The binder covers a mostly helical surface of flavodoxin, together with the loop that ends the target chain. Small side chains, a histidine and a phenylalanine lie along one target helix, with charged residues around them. The binder, a 68-residue miniprotein, lays two helices against this surface.

Target sequence: MMKKLLILSNLPTKNTEILLYETQKGAKSIESNNIKILACDAREVDHNHILDSAGIIIGTTENLGYMSGIIKDFFDRNYYHCIDKTNGMPYAIYIRAGHDGTGTEVNIKRIITGLKWKEVQKPLILKGSWNDNFKDQCFHLGATIAAGLDANIY

Starting binder: MGDFDVKFDVEALPIPKDQEELREHFADAMKSIQARAEAIGGVSRKFRARFIKKILEKYRKARERLEQ

Here is the predicted structure of the unmutated complex.
Amino acid sequence: MMKKLLILSNLPTKNTEILLYETQKGAKSIESNNIKILACDAREVDHNHILDSAGIIIGTTENLGYMSGIIKDFFDRNYYHCIDKTNGMPYAIYIRAGHDGTGTEVNIKRIITGLKWKEVQKPLILKGSWNDNFKDQCFHLGATIAAGLDANIY
Amino acid sequence: MGDFDVKFDVEALPIPKDQEELREHFADAMKSIQARAEAIGGVSRKFRARFIKKILEKYRKARERLEQ
């Protein structure tokens, strides 16, 4: 059976587009015939994408100490379609943060508690001024989640 | 402090005894790959992907044994 990995993010800048692309490339680097990767703008994700997914990676900028309004909108649109239908969904997050990302992490985890998704990686905090290493970190995150899904570890 | 390379060595990784330990060991292995890559200033993406594939093969076998 083909498993789908959904990768979504808000994309306010070229740099955040690069992060989504790098996460997608990492996931694809596993070269599995059993995993399909879908990477897209959070505004284009609906509950059918989520219900169809075996795992989810969510990227967000940290805006004013919280998740992006676009990521909050993603949760608002999809939460009640997914509750009690997606229990145990493996998820990971990456946060592009000017500070430490802890407020954003807490906000997302409150919502995740209601959805009963399963944290399978510690949040990836991409803190401070842009660093080209952020690309490699996102690549590695994508590869990690795809590998875990492919091997049925999650 | 000199032991973090042990977690990076695929053949030295412990054999998990249940599904929860399998997930923890896999997560630790992947974290160790990234930590090592950062410590030496990066590795090629082809090299990283090959190493991840070896870890994947090891833990796929471990999962299959746990299901027996």

Every structure and effect described here is predicted, and none is measured. Each trial edits the template, the best design so far, and is judged against it.

## Trial 1: M30L

Put simply, M30L is predicted to make the binder hold less tightly. Met30, on the binder's first helix, rests against target Thr144 and hydrogen-bonds through its backbone to target His140. The leucine variant has no reliable modelled placement, so its contacts are unknown. Methionine stays.

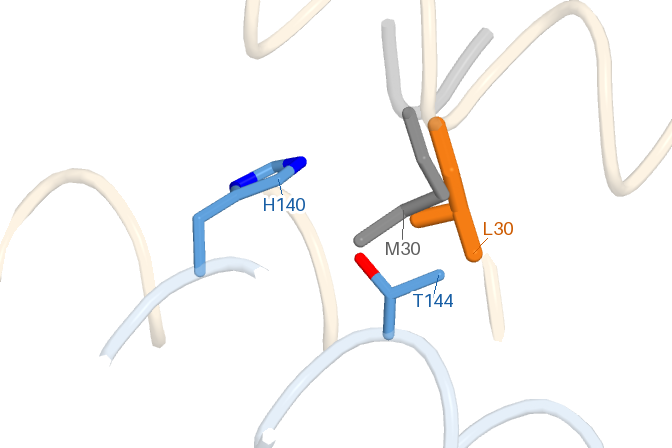
M30L beside target His140 and Thr144, with the old side chain gray, the new one orange and target residues blue. The close-ups each come from a single predicted structure, whose polar contacts are dashed; the text counts only contacts that most of the models share.

## Trial 2: M30A

For predicted binding, M30A is harmful. Alanine is probably too short to reach target Thr144 as methionine does, though the modelled complex is too uncertain to confirm this. The edit is dropped.

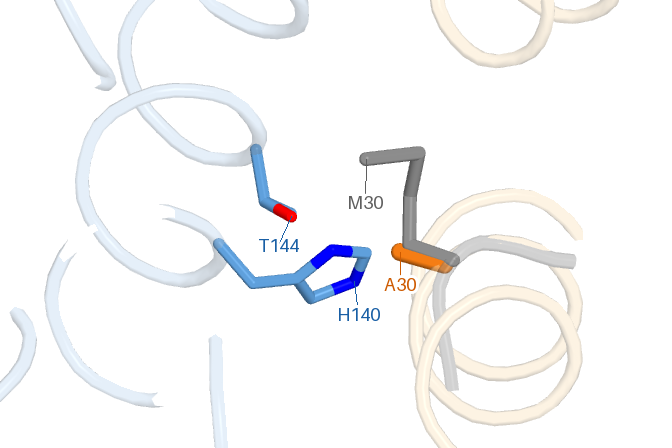
M30A with target His140 and Thr144.

## Trial 3: M30I

The M30I change hurts computed binding, and again no dependable pose emerges. Isoleucine and leucine are both hydrophobic and near methionine in size, which suggests that the fit against target Thr144 needs a flexible, unbranched chain. The template keeps Met30.

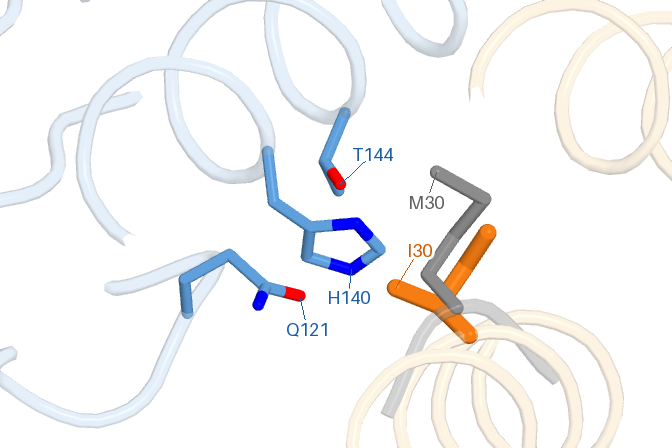
M30I with target Gln121, His140 and Thr144.

## Trial 4: E20D, M30N, R45F

Consider E20D, M30N and R45F. Together they greatly weaken predicted binding. In the template, Glu20 only grazes target Lys118, while Arg45, on the second helix, pairs with target Glu22 and leans on target Phe139. Losing that salt bridge and making position 30 polar could both be costly, but the variant cannot be placed reliably and the effects cannot be separated. None is kept.

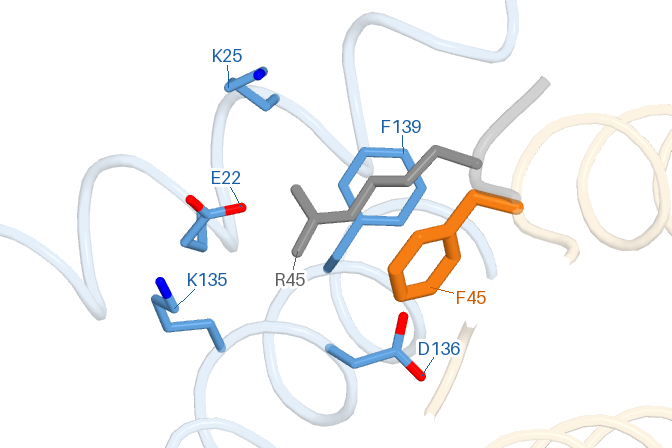
R45F laid onto the template's pose, with target Glu22, Lys25, Asp136 and Phe139.

## Trial 5: R48L

In short, R48L leaves predicted binding about as it was. Arg48, on the binder's second helix, forms a salt bridge with target Asp136, whereas leucine merely brushes target His140. Other contacts rearrange: binder Gln34 loses its hydrogen bond to Asp136, and binder Lys53 meets target Ile30 and Glu31. Gains may offset losses, and the template stands.

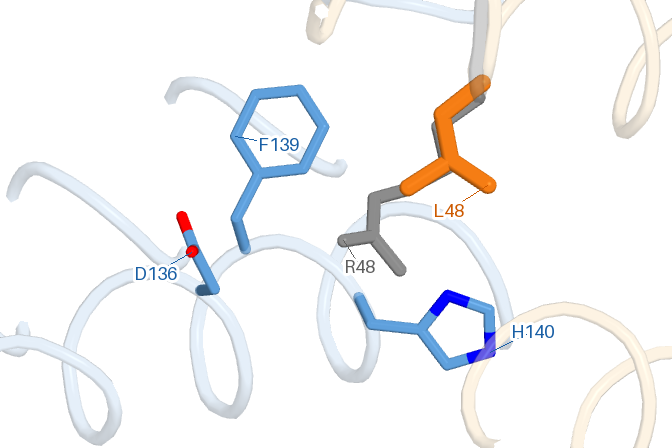
R48L with target Asp136, Phe139 and His140.

## Trial 6: R60P

For modelled binding, R60P is very harmful. It removes the salt bridge from binder Arg60 to target Asp150, and no trustworthy pose remains. Proline lacks the backbone hydrogen that helical bonding requires, so it may also distort the second helix. Arginine is retained.

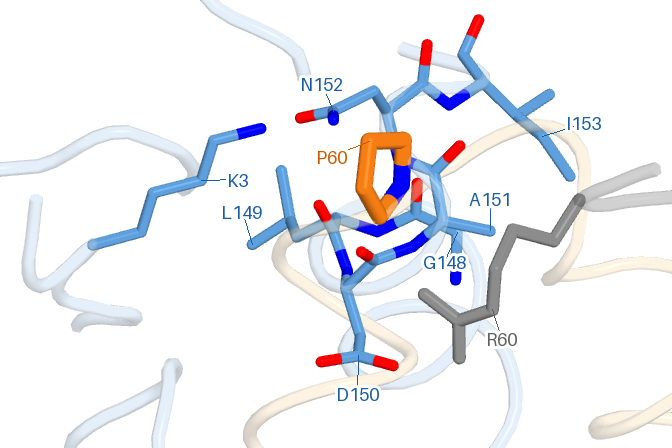
R60P laid onto the template's pose, with target Asp150, Ala151 and Asn152.

## Trial 7: R23Q

The R23Q change helps predicted binding. Arg23, on the binder's first helix, hydrogen-bonds to the backbone of target Ile153 but brings its positive charge close to target Lys118. Neutral glutamine keeps the bond and touches both Ile153 and target Tyr154, while binder Gln19 gains its own bond to the Ile153 backbone. Relief of charge repulsion is a likely explanation. R23Q enters the template.

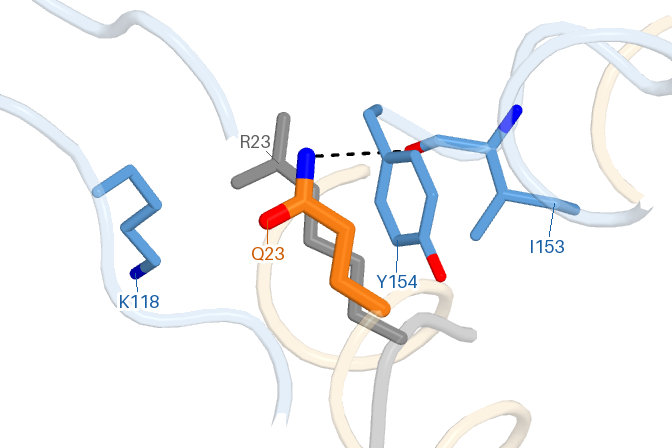
R23Q with target Lys118, Ile153 and Tyr154.

## Trial 8: R48Y, K53R, L56F

Take R48Y, K53R and L56F, all on the second helix. Together they hurt predicted binding. Binder Tyr48 touches target His140 but gives up arginine's bonds to it and to target Asp136. Binder Arg53 bonds to the backbone of target Ile30, and binder Phe56 spreads beyond target Ala147 onto Thr144, Gly148 and Ala151.

The binder also shifts, and its Gln19 and Gln23 lose contacts with the target's terminal loop. Added bulk on one helix may unseat the other. All three edits are discarded.

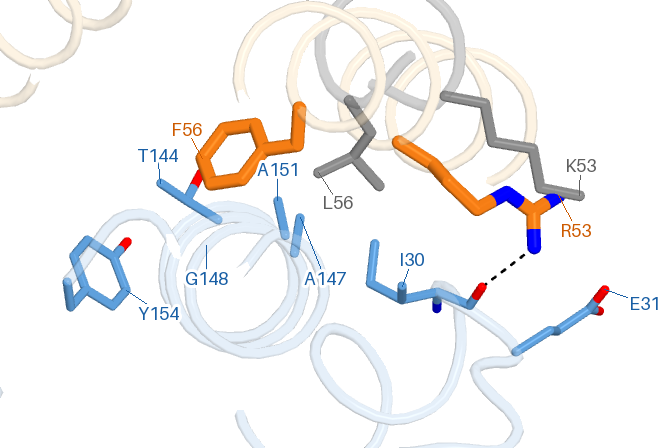
L56F and K53R with target Ile30, Glu31, Thr144, Ala147, Gly148 and Ala151.

## Trial 9: A49V

Put simply, A49V is predicted to make the binder hold far more tightly. Ala49, on its second helix, scarcely reaches target Ser29, whereas valine sits against both Ser29 and target Phe139. Further along, binder Ile52 and Leu56 gain contacts with target His140 and Ala151, respectively. The two extra methyl groups plausibly fill a gap and settle the helix. A49V is carried forward.

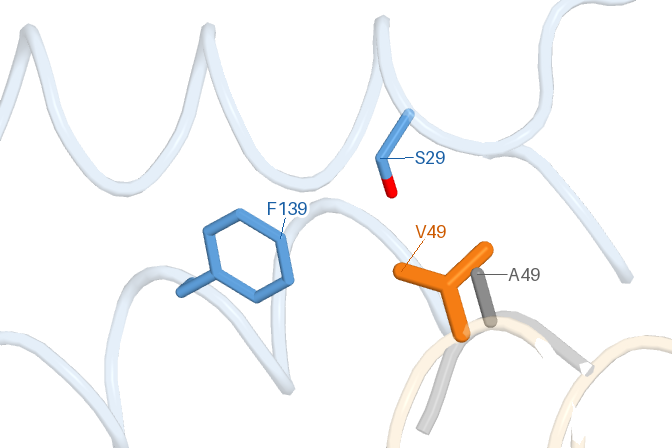
A49V with target Ser29 and Phe139.

## Trial 10: F4E, K31D, I33F

For computed binding, F4E, K31D and I33F are jointly beneficial. Binder position 4 lies in a loop, with no lasting target contact before or after. On the first helix, Asp31 hydrogen-bonds to target Gln121 where lysine had no steady partner, and binder Phe33 replaces isoleucine against target His140. The new bond or the aromatic ring could account for the gain, but neither is tested alone. All three join the template.

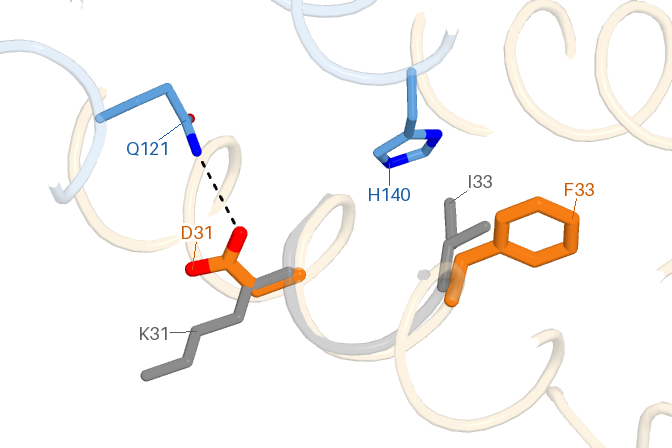
I33F and K31D with target Gln121 and His140.

## Trial 11: Q23Y

The Q23Y change is roughly neutral for predicted binding. Tyrosine gives up glutamine's hydrogen bond to the target backbone and lies against target Lys118, Ile153 and Tyr154. Broader packing appears to compensate. The template keeps Gln23.

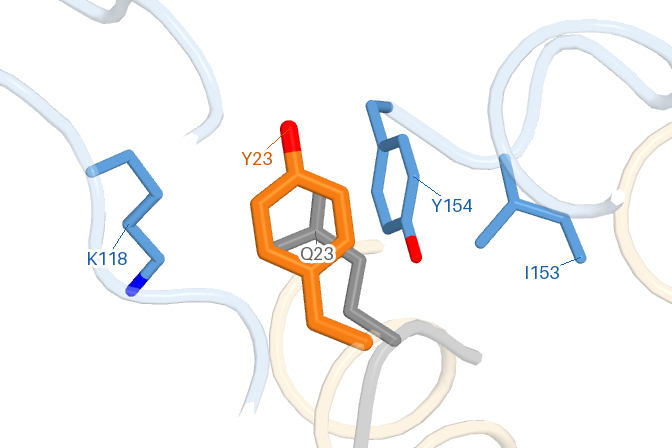
Q23Y with target Lys118, Ile153 and Tyr154.

## Trial 12: F26N, F33E, E38N

Consider F26N, F33E and E38N, all on the first helix. They sharply reduce predicted binding and leave no credible pose. In the template, Phe26 covers target Thr144, Ala147, Gly148 and Ile153. Binder Phe33 meets target His140, while binder Glu38 only skims target Asn133 and Gln137. Exchanging two rings for polar groups probably strips away important packing. The template is unchanged.

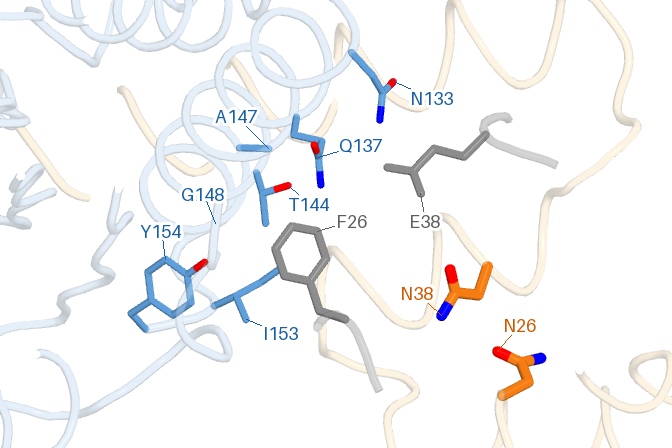
F26N and E38N laid onto the template's pose, with target Asn133, Gln137, Thr144, Ala147, Gly148 and Ile153.

## Trial 13: Q23I

In short, with Q23I the binder is expected to hold about as before. Isoleucine cannot make glutamine's hydrogen bond, but it contacts target Val120, Ile153 and Tyr154. Three different neutral residues thus fare alike here, supporting the inference that arginine's charge is the liability. Glutamine stays.

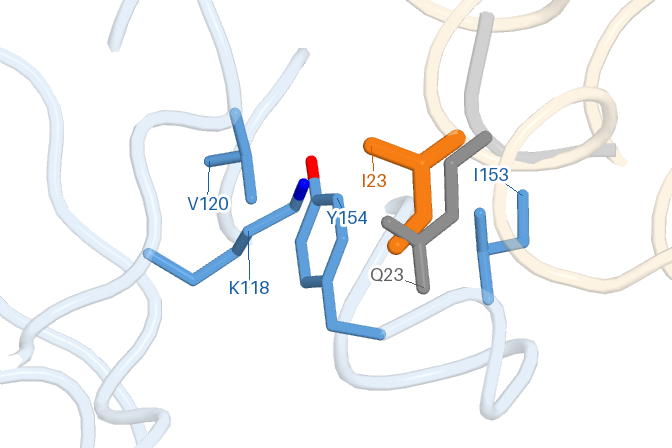
Q23I with target Lys118, Val120, Ile153 and Tyr154.

## Trial 14: Q34S, V49L, R63Q

For predicted binding, Q34S, V49L and R63Q together matter little. Each new residue keeps its predecessor's target partners: serine meets His140, leucine meets Ser29 and Phe139, and glutamine bonds to the backbone of Asn152. This continuity may explain the result, although contacts elsewhere come and go. The edits are not adopted.

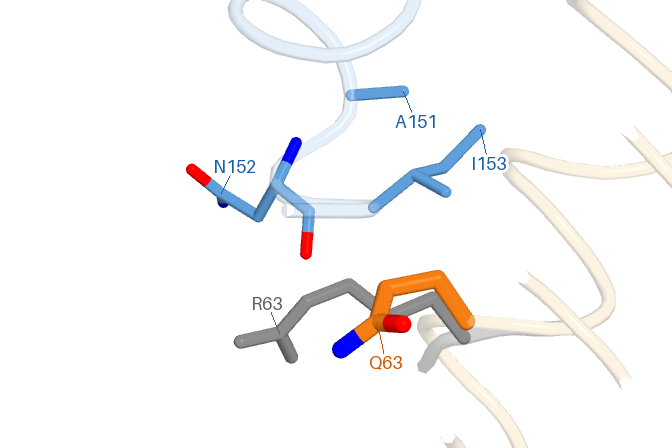
R63Q with target Ala151, Asn152 and Ile153.

## Trial 15: F26M, F33S, I52Q

The combined F26M, F33S and I52Q change badly hurts modelled binding, and the variant's placement is uncertain. Methionine is hydrophobic but lacks the flat face of binder Phe26, while the other edits turn two nonpolar neighbors of target His140 polar. Any of these losses could contribute, and none of the edits is kept.

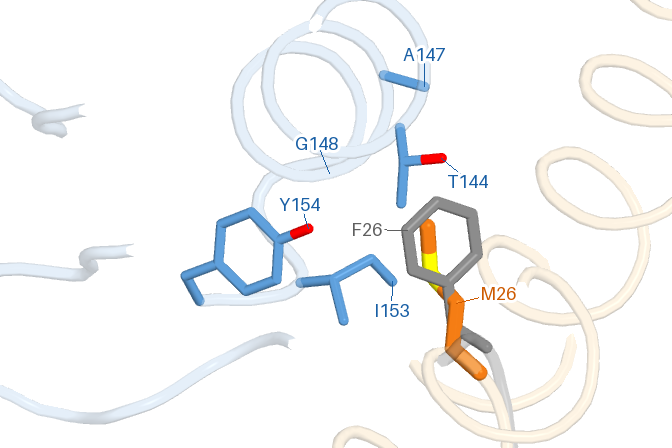
F26M with target Thr144, Ala147, Gly148, Ile153 and Tyr154.

## Trial 16: E38R

Take E38R. It leaves predicted binding essentially unchanged. Glutamate makes only glancing contact with target Asn133 and Gln137, and arginine rests against Gln137. Tolerance of a charge reversal suggests a peripheral position. The template keeps Glu38.

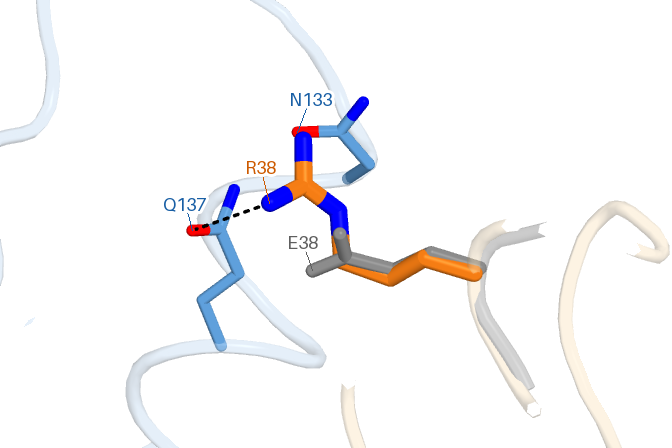
E38R with target Asn133 and Gln137.

## What the surface asks of a binder

The best design is the template from trial 10. It carries F4E, R23Q, K31D, I33F and A49V, and is predicted to bind far better than the start, with a confidently modelled interface.

Final binder: MGDEDVKFDVEALPIPKDQEELQEHFADAMDSFQARAEAIGGVSRKFRVRFIKKILEKYRKARERLEQ

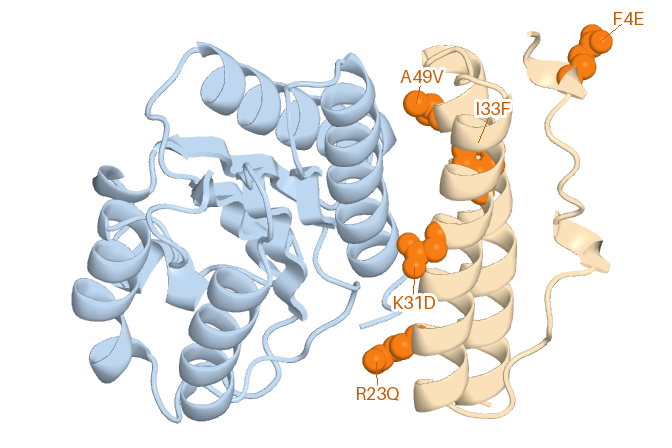
The whole final complex, with the target pale blue, the binder pale orange and side chains that differ from the start as orange spheres.

The predictions favor a closely fitted nonpolar center. Binder position 30 prefers methionine against target Thr144, and position 49 prefers valine to alanine against target Ser29 and Phe139, with leucine tolerated alongside other edits. Binder Phe26 covers the small residues around target Ala147, and binder Phe33 and Ile52 flank target His140, though the evidence for these three comes from combined edits.

At the rim, the predictions favor a neutral residue at binder position 23, near target Lys118. The best design also pairs its Arg45 with target Glu22, its Arg60 with target Asp150 and its Asp31 with target Gln121, although no trial isolates the worth of those bonds. The models disfavor short or branched replacements for binder Met30, polar substitutions across the center, proline within the second helix, and the bulkier combination tried at positions 48, 53 and 56.